Mutating a nanobody against an IS200-like transposase domain

The target was a transposase IS200-like domain-containing protein from Eubacteriales.

Target sequence: METKDKLPKRKKNRLKDYDYSGSGAYFITVCTKEGECIFWDKSQPEFVGEDSILPPENVRLSTCGEIVKEAIEFIPKQYTHIELLRYVVMPNHIHMVLFIPYTDGKTIASPTGISTVVGQMKRYVSKKIGEGIWQKSFHDHVIRDKSDYEEIEKYIYENPAKWQYDCFYKKSK

Starting nanobody: EVQLVESGGGLVQAGESLRLSCAASGSSRRLFIMGWYRQPPGKQREGVAAIMFTGATMYAESVKGRFAISKANAKNTVYLQMNSLRPEDTAVYYCKVENSRASYWGQGTQVTVSS

Predicted complex (target, then binder):
């Protein structure tokens, strides 16, 4: 894996033994109302070969999916204390990992900051689409260590290729 | 090796309730999603309900409002509460769980709803 860009790969390795009081990495899931599949373009095959790879960045998104992608990617631009480590846009939900670095007692991140960030992302998307599309609230998991992050990273990366087998799968029309 | 033990199926009359349970054992890794599928007689297996380890849930349209999925994290156990059962809910119900390496299926439990 190359590290020549501004990617935060080294920062994810700091999660092991990390004090989670006020900062940390958060795995976040936000789902559409009724599990409606609105984020993938119709041309994106739901079925790929069993050993196929479909990285999240290669998924063909609908107009609604592109709006969600834009909103997710804008998070670290709007909230400079938050890093976006990984995300995926699935047909009826998203996953993302947001990271609030611990800075040796000089800056303390609050869990309410994540809730506000996710809420603003959801509102932006609904406004751009012109209607409410989300289930209420969101679901999160505080990532505890490097092993936990590596499992989540793999899950996110492989999620699109395994969509037809996902428990959240709904057959598109 | 993850092993799944399903229970709670049976024969009931329309309008009655059943609660399925599925206990997972043997996983050293987080179970990301747990869910229920069903295979009605002569039909393909279809998804019923799913729950992520975070609590996020999804339901098939045909069961929404009647079925409720829940979990007990300490026991790696997923439950499906099935209320207001209908004859078309008759199927073999399968538990499925997924960790970072693979998906695992239960043996299936028969649910029969008579009119």
């Amino acid at each position: 894996m190359e590290t020549k860009d501004k990617l935060p790969k080294r920062k994810k390795n700091r999660l092991k033994d990390y004090d989670y009081s006020g900062s940390g990495a958060y795995f976040i899931t936000v789902c559409t109302k009724e599990g409606e599949c609105i984020f993938w373009d119709k041309s994106q095959p739901e079925f790929v070969g069993e050993d196929s790879i479909l990285p999240p960045e290669n998924v063909r998104l609908s107009t609604c999916g592109e709006i969600v992608k834009e909103a997710i990617e804008f998070i670290p631009k709007q909230y400079t204390h938050i890093e976006l480590l990984r995300y995926v846009v699935m047909p009826n939900h998203i996953h993302m990992v947001l990271f609030i670095p611990y800075t040796d007692g000089k800056t303390i991140a609050s869990p309410t900051g994540i809730s506000t960030v996710v809420g603003q992302m959801k509102r932006y998307v609904s406004k751009k689409i012109g209607e409410g599309i989300w289930q209420k609230s969101f679901h999160d998991h505080v990532i505890r260590d490097k092993s936990d992050y590596e499992e989540i990273e793999k899950y996110i990366y492989e999620n699109p290729a395994k969509w037809q087998y996902d428990c959240f799968y709904k057959k598109s029309k | 090796e993850v092993q799944l033990v399903e229970s709670g199926g049976g024969l009931v009359q329309a309008g009655e309730s059943l609660r399925l349970s599925c206990a997972a054992s043997g996983s050293s890794r987080r179970l990301f999603i747990m869910g229920w599928y069903r295979q009605p007689p002569g039909k393909q297996r279809e998804g019923v309900a799913a729950i992520m380890f975070t609590g996020a849930t999804m339901y098939a349209e045909s069961v929404k409002g009647r079925f409720a999925i829940s979990k007990a994290n300490a026991k790696n156990t997923v439950y499906l509460q099935m209320n207001s059962l209908r004859p078309e809910d008759t199927a073999v119900y399968y538990c499925k769980v997924e960790n970072s390496r693979a998906s695992y299926w239960g043996q299936g439990t028969q649910v029969t709803v008579s009119s």

Every structure and every effect on binding described here was computed by a predictive model, and none was measured.

The first step was Met58→His in the binder's CDR2 (numbering is sequential along each chain), and it came out far behind the start in the prediction. The methionine had rested against the target's Cys31, Gly35, Asn92 and Phe168, whereas the histidine variant could not be placed reliably. A flexible, nonpolar chain probably suits this patch better than a polar ring.

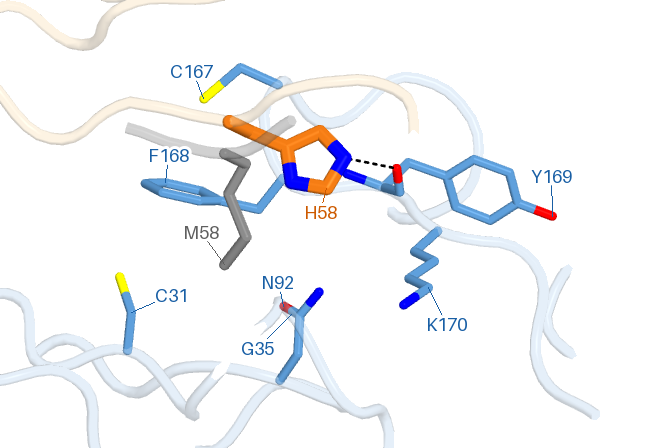
Met58→His beside target Cys31, Gly35, Asn92 and Phe168, with the old side chain in gray, the new one in orange and target residues in blue. Here and below, any dashes link polar atoms that lie close in one sampled model; the description keeps to bonds found in a majority of the models.

Phe32→Leu, in CDR1, also fell far behind the start. Phe32 had lain across the target's helical residues Glu151, Ile152 and Tyr155, and with leucine the model found no convincing arrangement. Leucine is still hydrophobic, so the size and flat face of the ring may be what this surface needs.

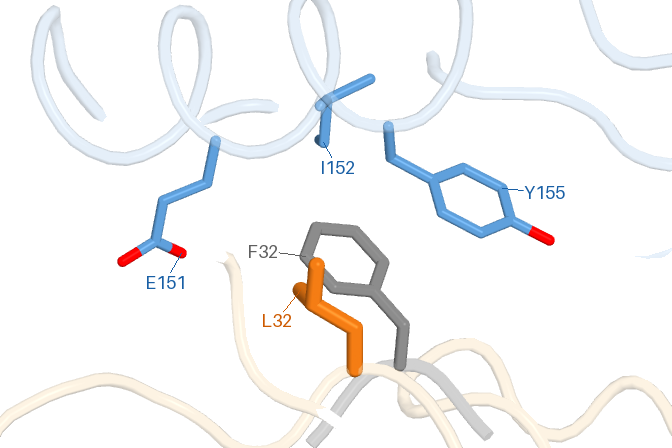
Phe32→Leu near target Glu151, Ile152 and Tyr155.

Met58→Tyr left the design far behind the start as well. Again no trustworthy complex emerged. Tyrosine might seem a natural partner for the target's Phe168, but together with the histidine result, this suggests that the space by target Cys31 and Asn92 has trouble accepting a rigid ring with a polar group.

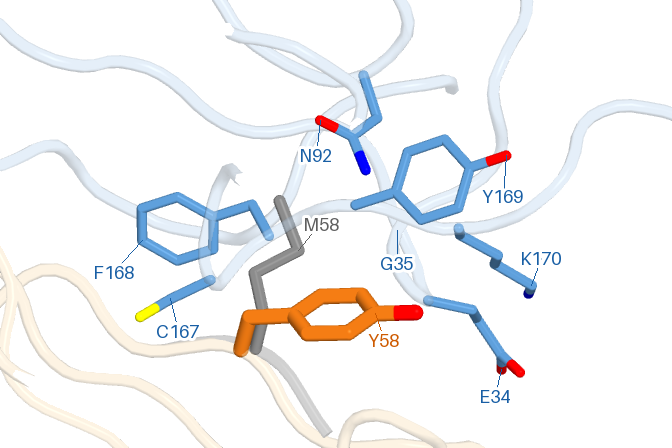
Met58→Tyr near target Glu34, Gly35, Asn92 and Phe168.

Ser100→Ala + Arg101→Val, in CDR3, came out far ahead in the prediction and became the running best. Ser100 had only grazed the target's Glu151, Lys154 and Glu158, and Arg101 had no consistent partner. Both new side chains sat against target Lys154. Small nonpolar groups can lie along a lysine's hydrocarbon stem, and removing a nearby positive charge may also have helped, though the two mutations' contributions cannot be separated.

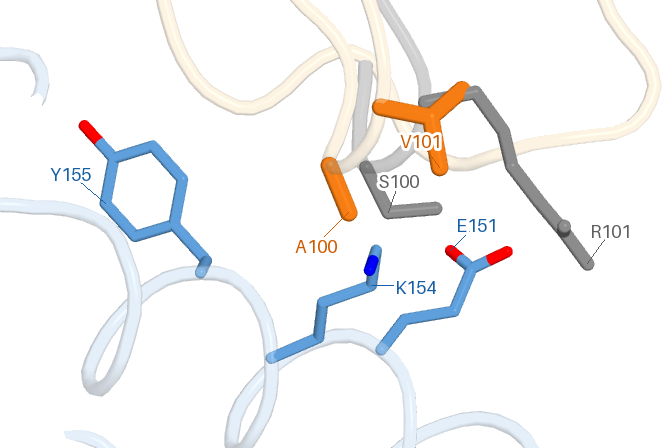
Ser100→Ala + Arg101→Val beside target Glu151, Lys154 and Tyr155.

Added to that design, Lys96→Leu in CDR3 came out behind and was dropped. The lysine had touched target Cys167 and hydrogen-bonded to the backbone of target Tyr165. Leucine kept only the Cys167 contact, having no side-chain donor. The binder's Tyr37 gained a hydrogen bond to the backbone of target Asp166, but its Arg30, Ala56 and Glu98 lost interactions with target Glu151, Phe168 and Cys167, respectively. The losses apparently outweighed the gain.

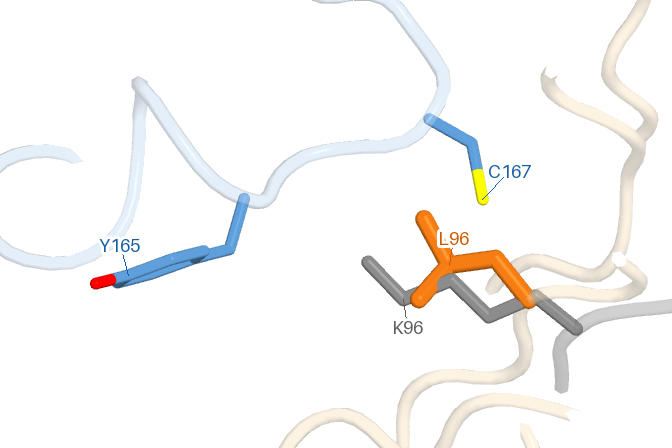
Lys96→Leu next to target Tyr165 and Cys167.

Met52→Phe + Val101→Tyr moved ahead of the running best, and both mutations were kept. In CDR2, Met52 had contacted the target's Phe27, His95, Tyr155 and Phe168. Phenylalanine instead settled on the target's strands at Thr29, Cys31, His93 and His95, plausibly a good platform for a flat ring. Tyr101 stayed on target Lys154.

Elsewhere, the binder's Tyr37, Asn99 and Ala100 picked up target Phe168, Lys162 and Tyr155, respectively, while binder Arg29 lost its salt bridge to target Glu151 and binder Ile33 left target Cys167. Either mutation, or both, could have driven the improvement.

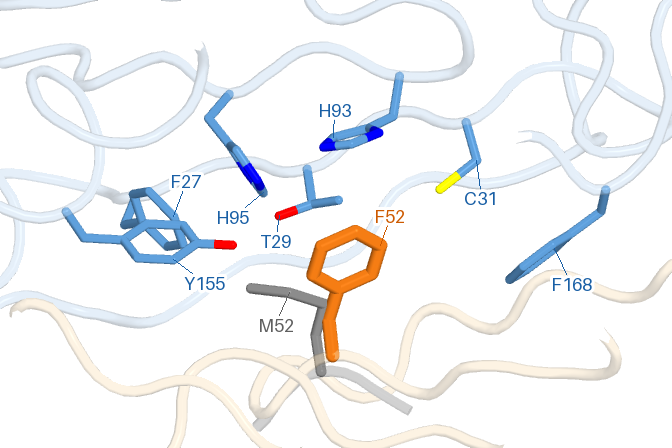
Met52→Phe among target Phe27, Thr29, Cys31, His93, His95, Tyr155 and Phe168.

With Tyr101→Thr, the design dropped far behind in the prediction. Threonine still reached target Lys154, and the contact that disappeared was elsewhere, between binder Tyr37 and target Phe168. A broad ring may cover the lysine better than a short polar side chain, but the contacts do not explain so large a drop.

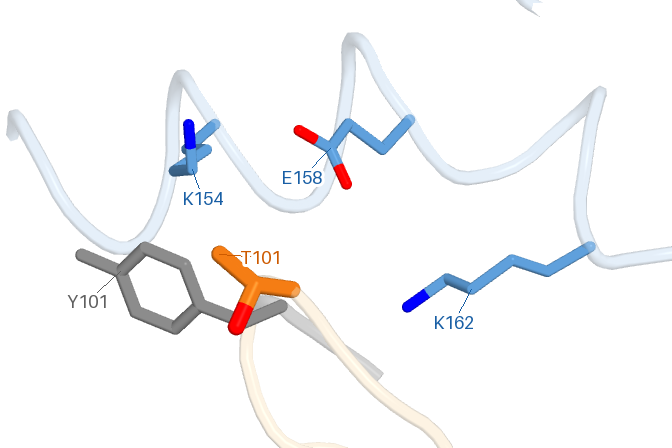
Tyr101→Thr near target Lys154, Glu158 and Lys162.

Ser103→Arg, also in CDR3, landed far behind the running best. Serine had only brushed target Lys162, while arginine reached target Tyr165, and binder Arg29 regained its salt bridge. However, the binder's Asn99 and Ala100 lost their backbone hydrogen bonds with target Lys162, and Ala100 came off target Tyr155. A long, positive side chain near that lysine may have unseated the loop.

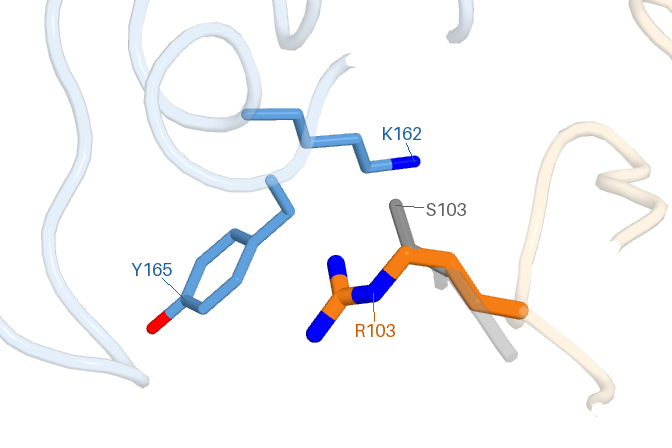
Ser103→Arg beside target Lys162 and Tyr165.

The CDR1 pair Arg29→Tyr + Phe32→Gly came out far behind. Arg29 had by now been making only glancing contact with target Glu151, but Phe32 had still covered target Glu151, Ile152 and Tyr155. The variant had no dependable placement. Given the earlier leucine result, losing the ring is the likelier cause, although the tyrosine was never tested alone.

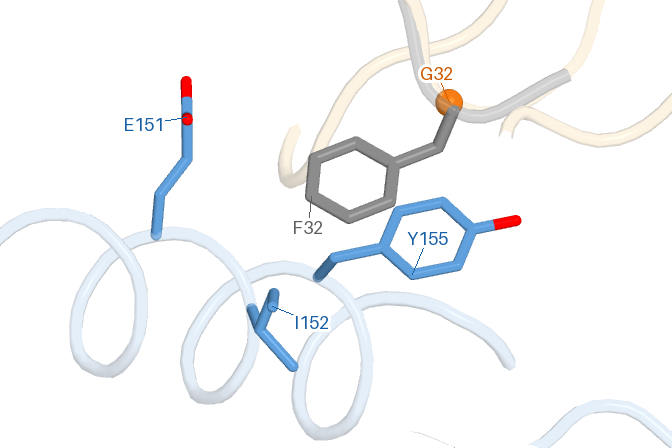
Phe32→Gly near target Glu151, Ile152 and Tyr155, with the variant laid onto the earlier design's pose.

Phe53→Thr, in CDR2, trailed the running best by a wide margin. The phenylalanine had spanned target Phe27 and His141. Threonine reached only Phe27, and binder Tyr37 also lost touch with target Phe168. The smaller side chain seems too short to stand in for a ring against His141.

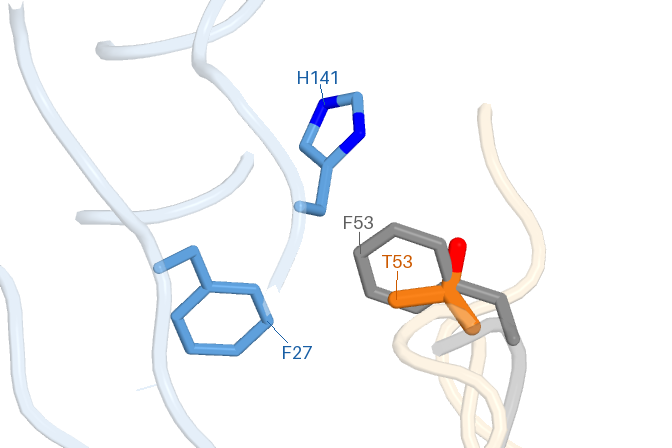
Phe53→Thr next to target Phe27 and His141.

Ile33→Tyr, in CDR1, came out ahead in the prediction and was carried forward. Little changed at the residue itself: isoleucine had skimmed target Tyr155, and tyrosine skimmed both Tyr155 and Phe168. Around it, binder Arg30 gained a salt bridge to target Glu151, binder Phe32 reached target Phe27, and binder Thr54 hydrogen-bonded to target Thr29. The benefit may have been indirect, with the larger side chain adjusting how CDR1 and CDR2 sat.

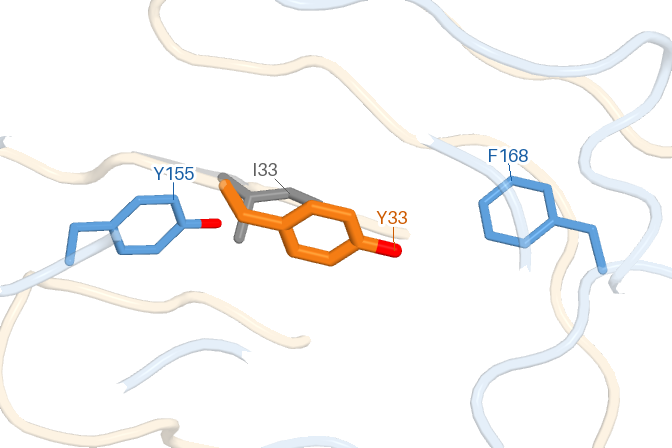
Ile33→Tyr near target Tyr155 and Phe168.

Phe53→Tyr finished about level with the running best and was not adopted. Tyrosine held on to target His141 but gave up Phe27, while the binder's Arg30 and Lys96 drew closer to target Glu151 and Asp166, respectively. Set beside the threonine result, this suggests that an aromatic ring reaching His141 matters more than the Phe27 contact.

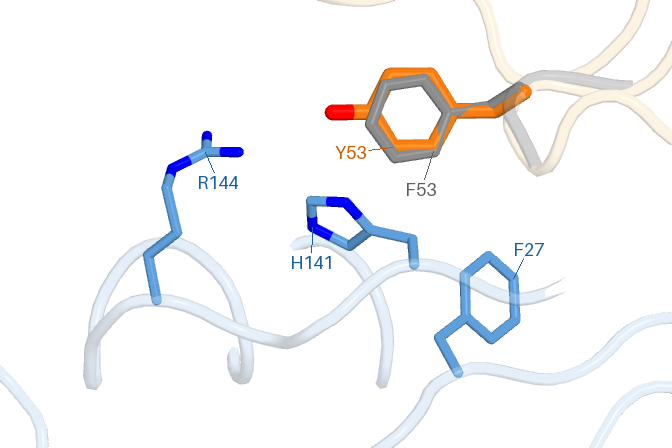
Phe53→Tyr beside target Phe27, His141 and Arg144.

Arg30→Thr + Gly55→Ile put the design far behind. Arg30 had formed salt bridges with the target's Asp148 and Glu151, and Gly55 had lain just within reach of target His139. The model could not settle on a complex for the variant. Threonine cannot supply the charge for that acidic patch, and isoleucine could strain or crowd CDR2, so either might be responsible.

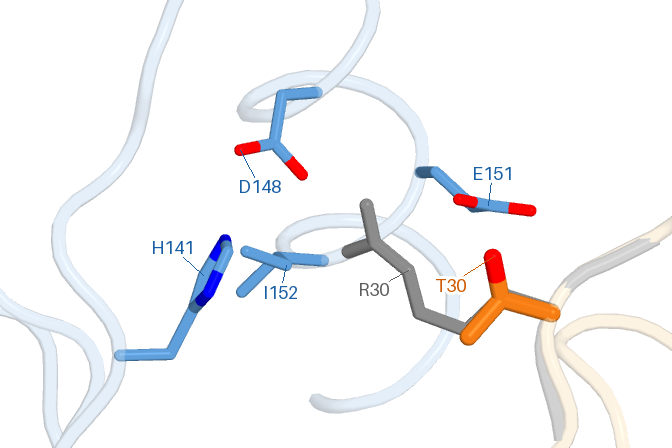
Arg30→Thr near target His141, Asp148, Glu151 and Ile152, with the variant superimposed on the earlier design's pose.

The next step repeated Lys96→Leu, which came out ahead and joined the running best. In this background the lysine had been salt-bridged to target Asp166. Leucine nestled against target Tyr165 and Cys167, while binder Tyr33 now pressed against Asp166 and hydrogen-bonded to it and to the Cys167 backbone. Binder Tyr37 lost its contacts with target Asp166 and Phe168, but binder Glu98 was also no longer close to the like charge of Asp166.

The same mutation had fallen behind before the binder acquired Phe52, Tyr101 and Tyr33. A reasonable reading is that Tyr33 could take over the polar role at this target loop, which isoleucine could not.

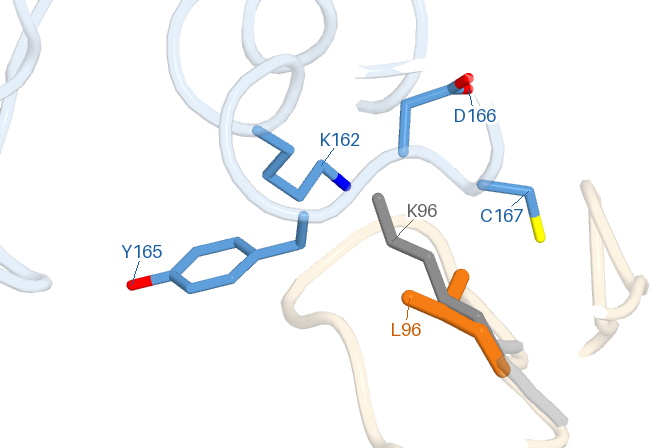
Lys96→Leu among target Lys162, Tyr165, Asp166 and Cys167.

Phe52→Met + Leu96→Lys, restoring two starting residues, fell far behind in the prediction. Methionine kept target Thr29, Cys31 and His93 but missed His95. Lysine recovered its salt bridge to target Asp166, and binder Tyr33 lost its hydrogen bonds to that loop. This fits the idea that Lys96 and Tyr33 compete for Asp166, though the missing ring at binder position 52 may share the blame.

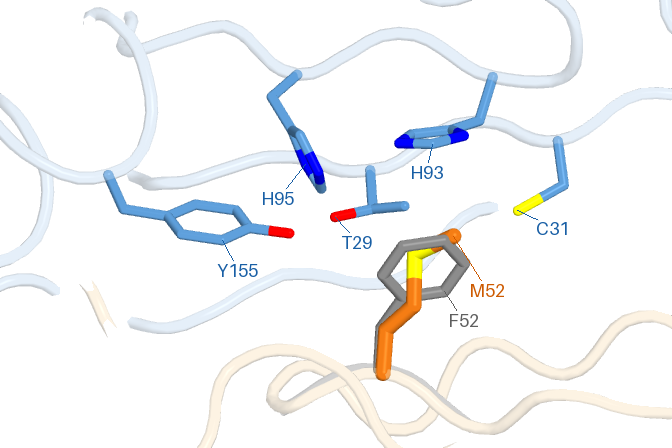
Phe52→Met near target Thr29, Cys31, His93 and His95.

Phe52→Thr + Ala56→Ser came out far behind too. Of the target strand residues that Phe52 had covered, threonine managed only a faint touch on Thr29. Alanine had fitted against target Thr29 and His139, whereas serine sat loosely. The binder's Arg45, Thr54 and Met58 also lost interactions with target Cys167, Thr29 and Asn92, respectively, and binder Glu61 approached the like-charged target Glu34. The small polar pair probably left the strands poorly covered.

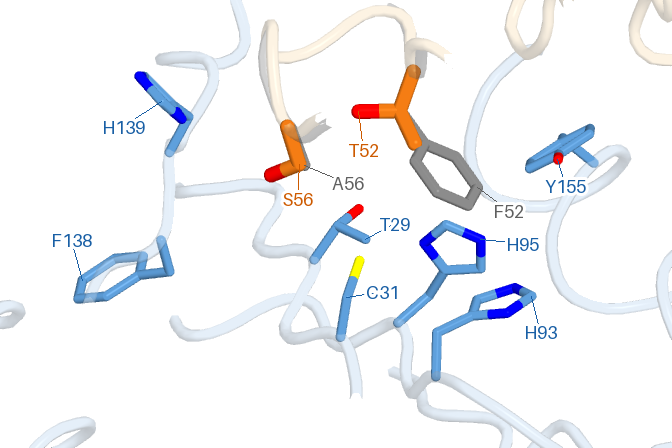
Phe52→Thr + Ala56→Ser beside target Thr29, Cys31, His93, His95 and His139.

For Phe52→Ser + Thr57→Val, the prediction was far behind the running best. Serine lost the ring's strand contacts and merely grazed target Phe168, and the backbone hydrogen bond between binder residue 57 and target Gln135 disappeared. The whole nanobody shifted, with its Arg30 trading target Glu151 for His141 and its Phe32 leaving target Phe27. That is consistent with Phe52 acting as an anchor, although the valine may have contributed.

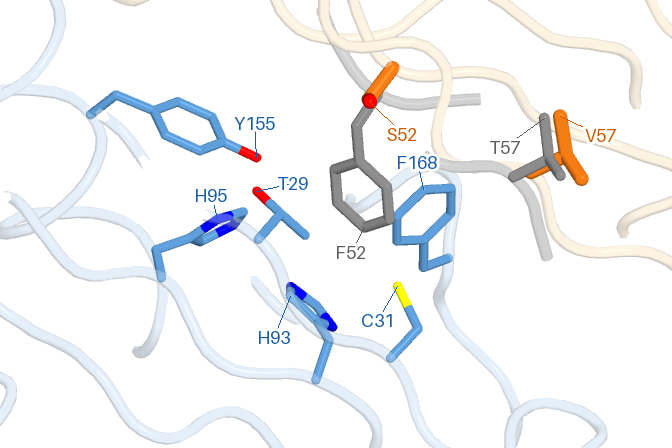
Phe52→Ser + Thr57→Val near target Thr29, Cys31, His93, His95 and Phe168.

The best design overall carried Ile33→Tyr + Met52→Phe + Lys96→Leu + Ser100→Ala + Arg101→Tyr. It came out far ahead of the start in the prediction, with a confidently modelled interface.

Final nanobody: EVQLVESGGGLVQAGESLRLSCAASGSSRRLFYMGWYRQPPGKQREGVAAIFFTGATMYAESVKGRFAISKANAKNTVYLQMNSLRPEDTAVYYCLVENAYASYWGQGTQVTVSS

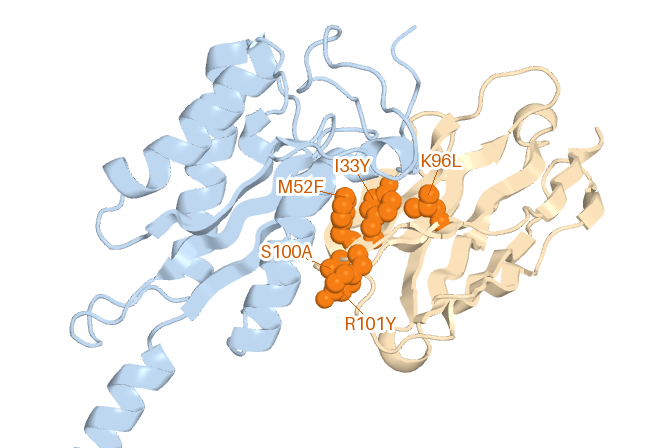
The whole final complex, with the target in pale blue, the binder in pale orange and the side chains that differ from the start as orange spheres.

Against this target, the predictions favored aromatic rings over the strands and helix: binder Phe52 on target Thr29, Cys31, His93 and His95, phenylalanine or tyrosine at binder position 53 on target His141, and binder Phe32 on target Glu151, Ile152 and Tyr155. They also favored the flexible binder Met58 beside target Phe168, and binder Ala100 and Tyr101 along target Lys154. At the target's Tyr165 to Cys167 loop, they preferred a nonpolar Leu96 on the binder once its Tyr33 was there to supply hydrogen bonds. The best design also kept positive charges opposite acidic patches, with binder Arg30 facing target Asp148 and Glu151, and binder Lys64 facing target Glu34.

On the binder, the predictions argued against histidine or tyrosine at 58, smaller replacements for the rings at 32 and 53, threonine at 101 and arginine at 103. Giving up Phe52 or Arg30 also looked costly, although that evidence came only from paired mutations.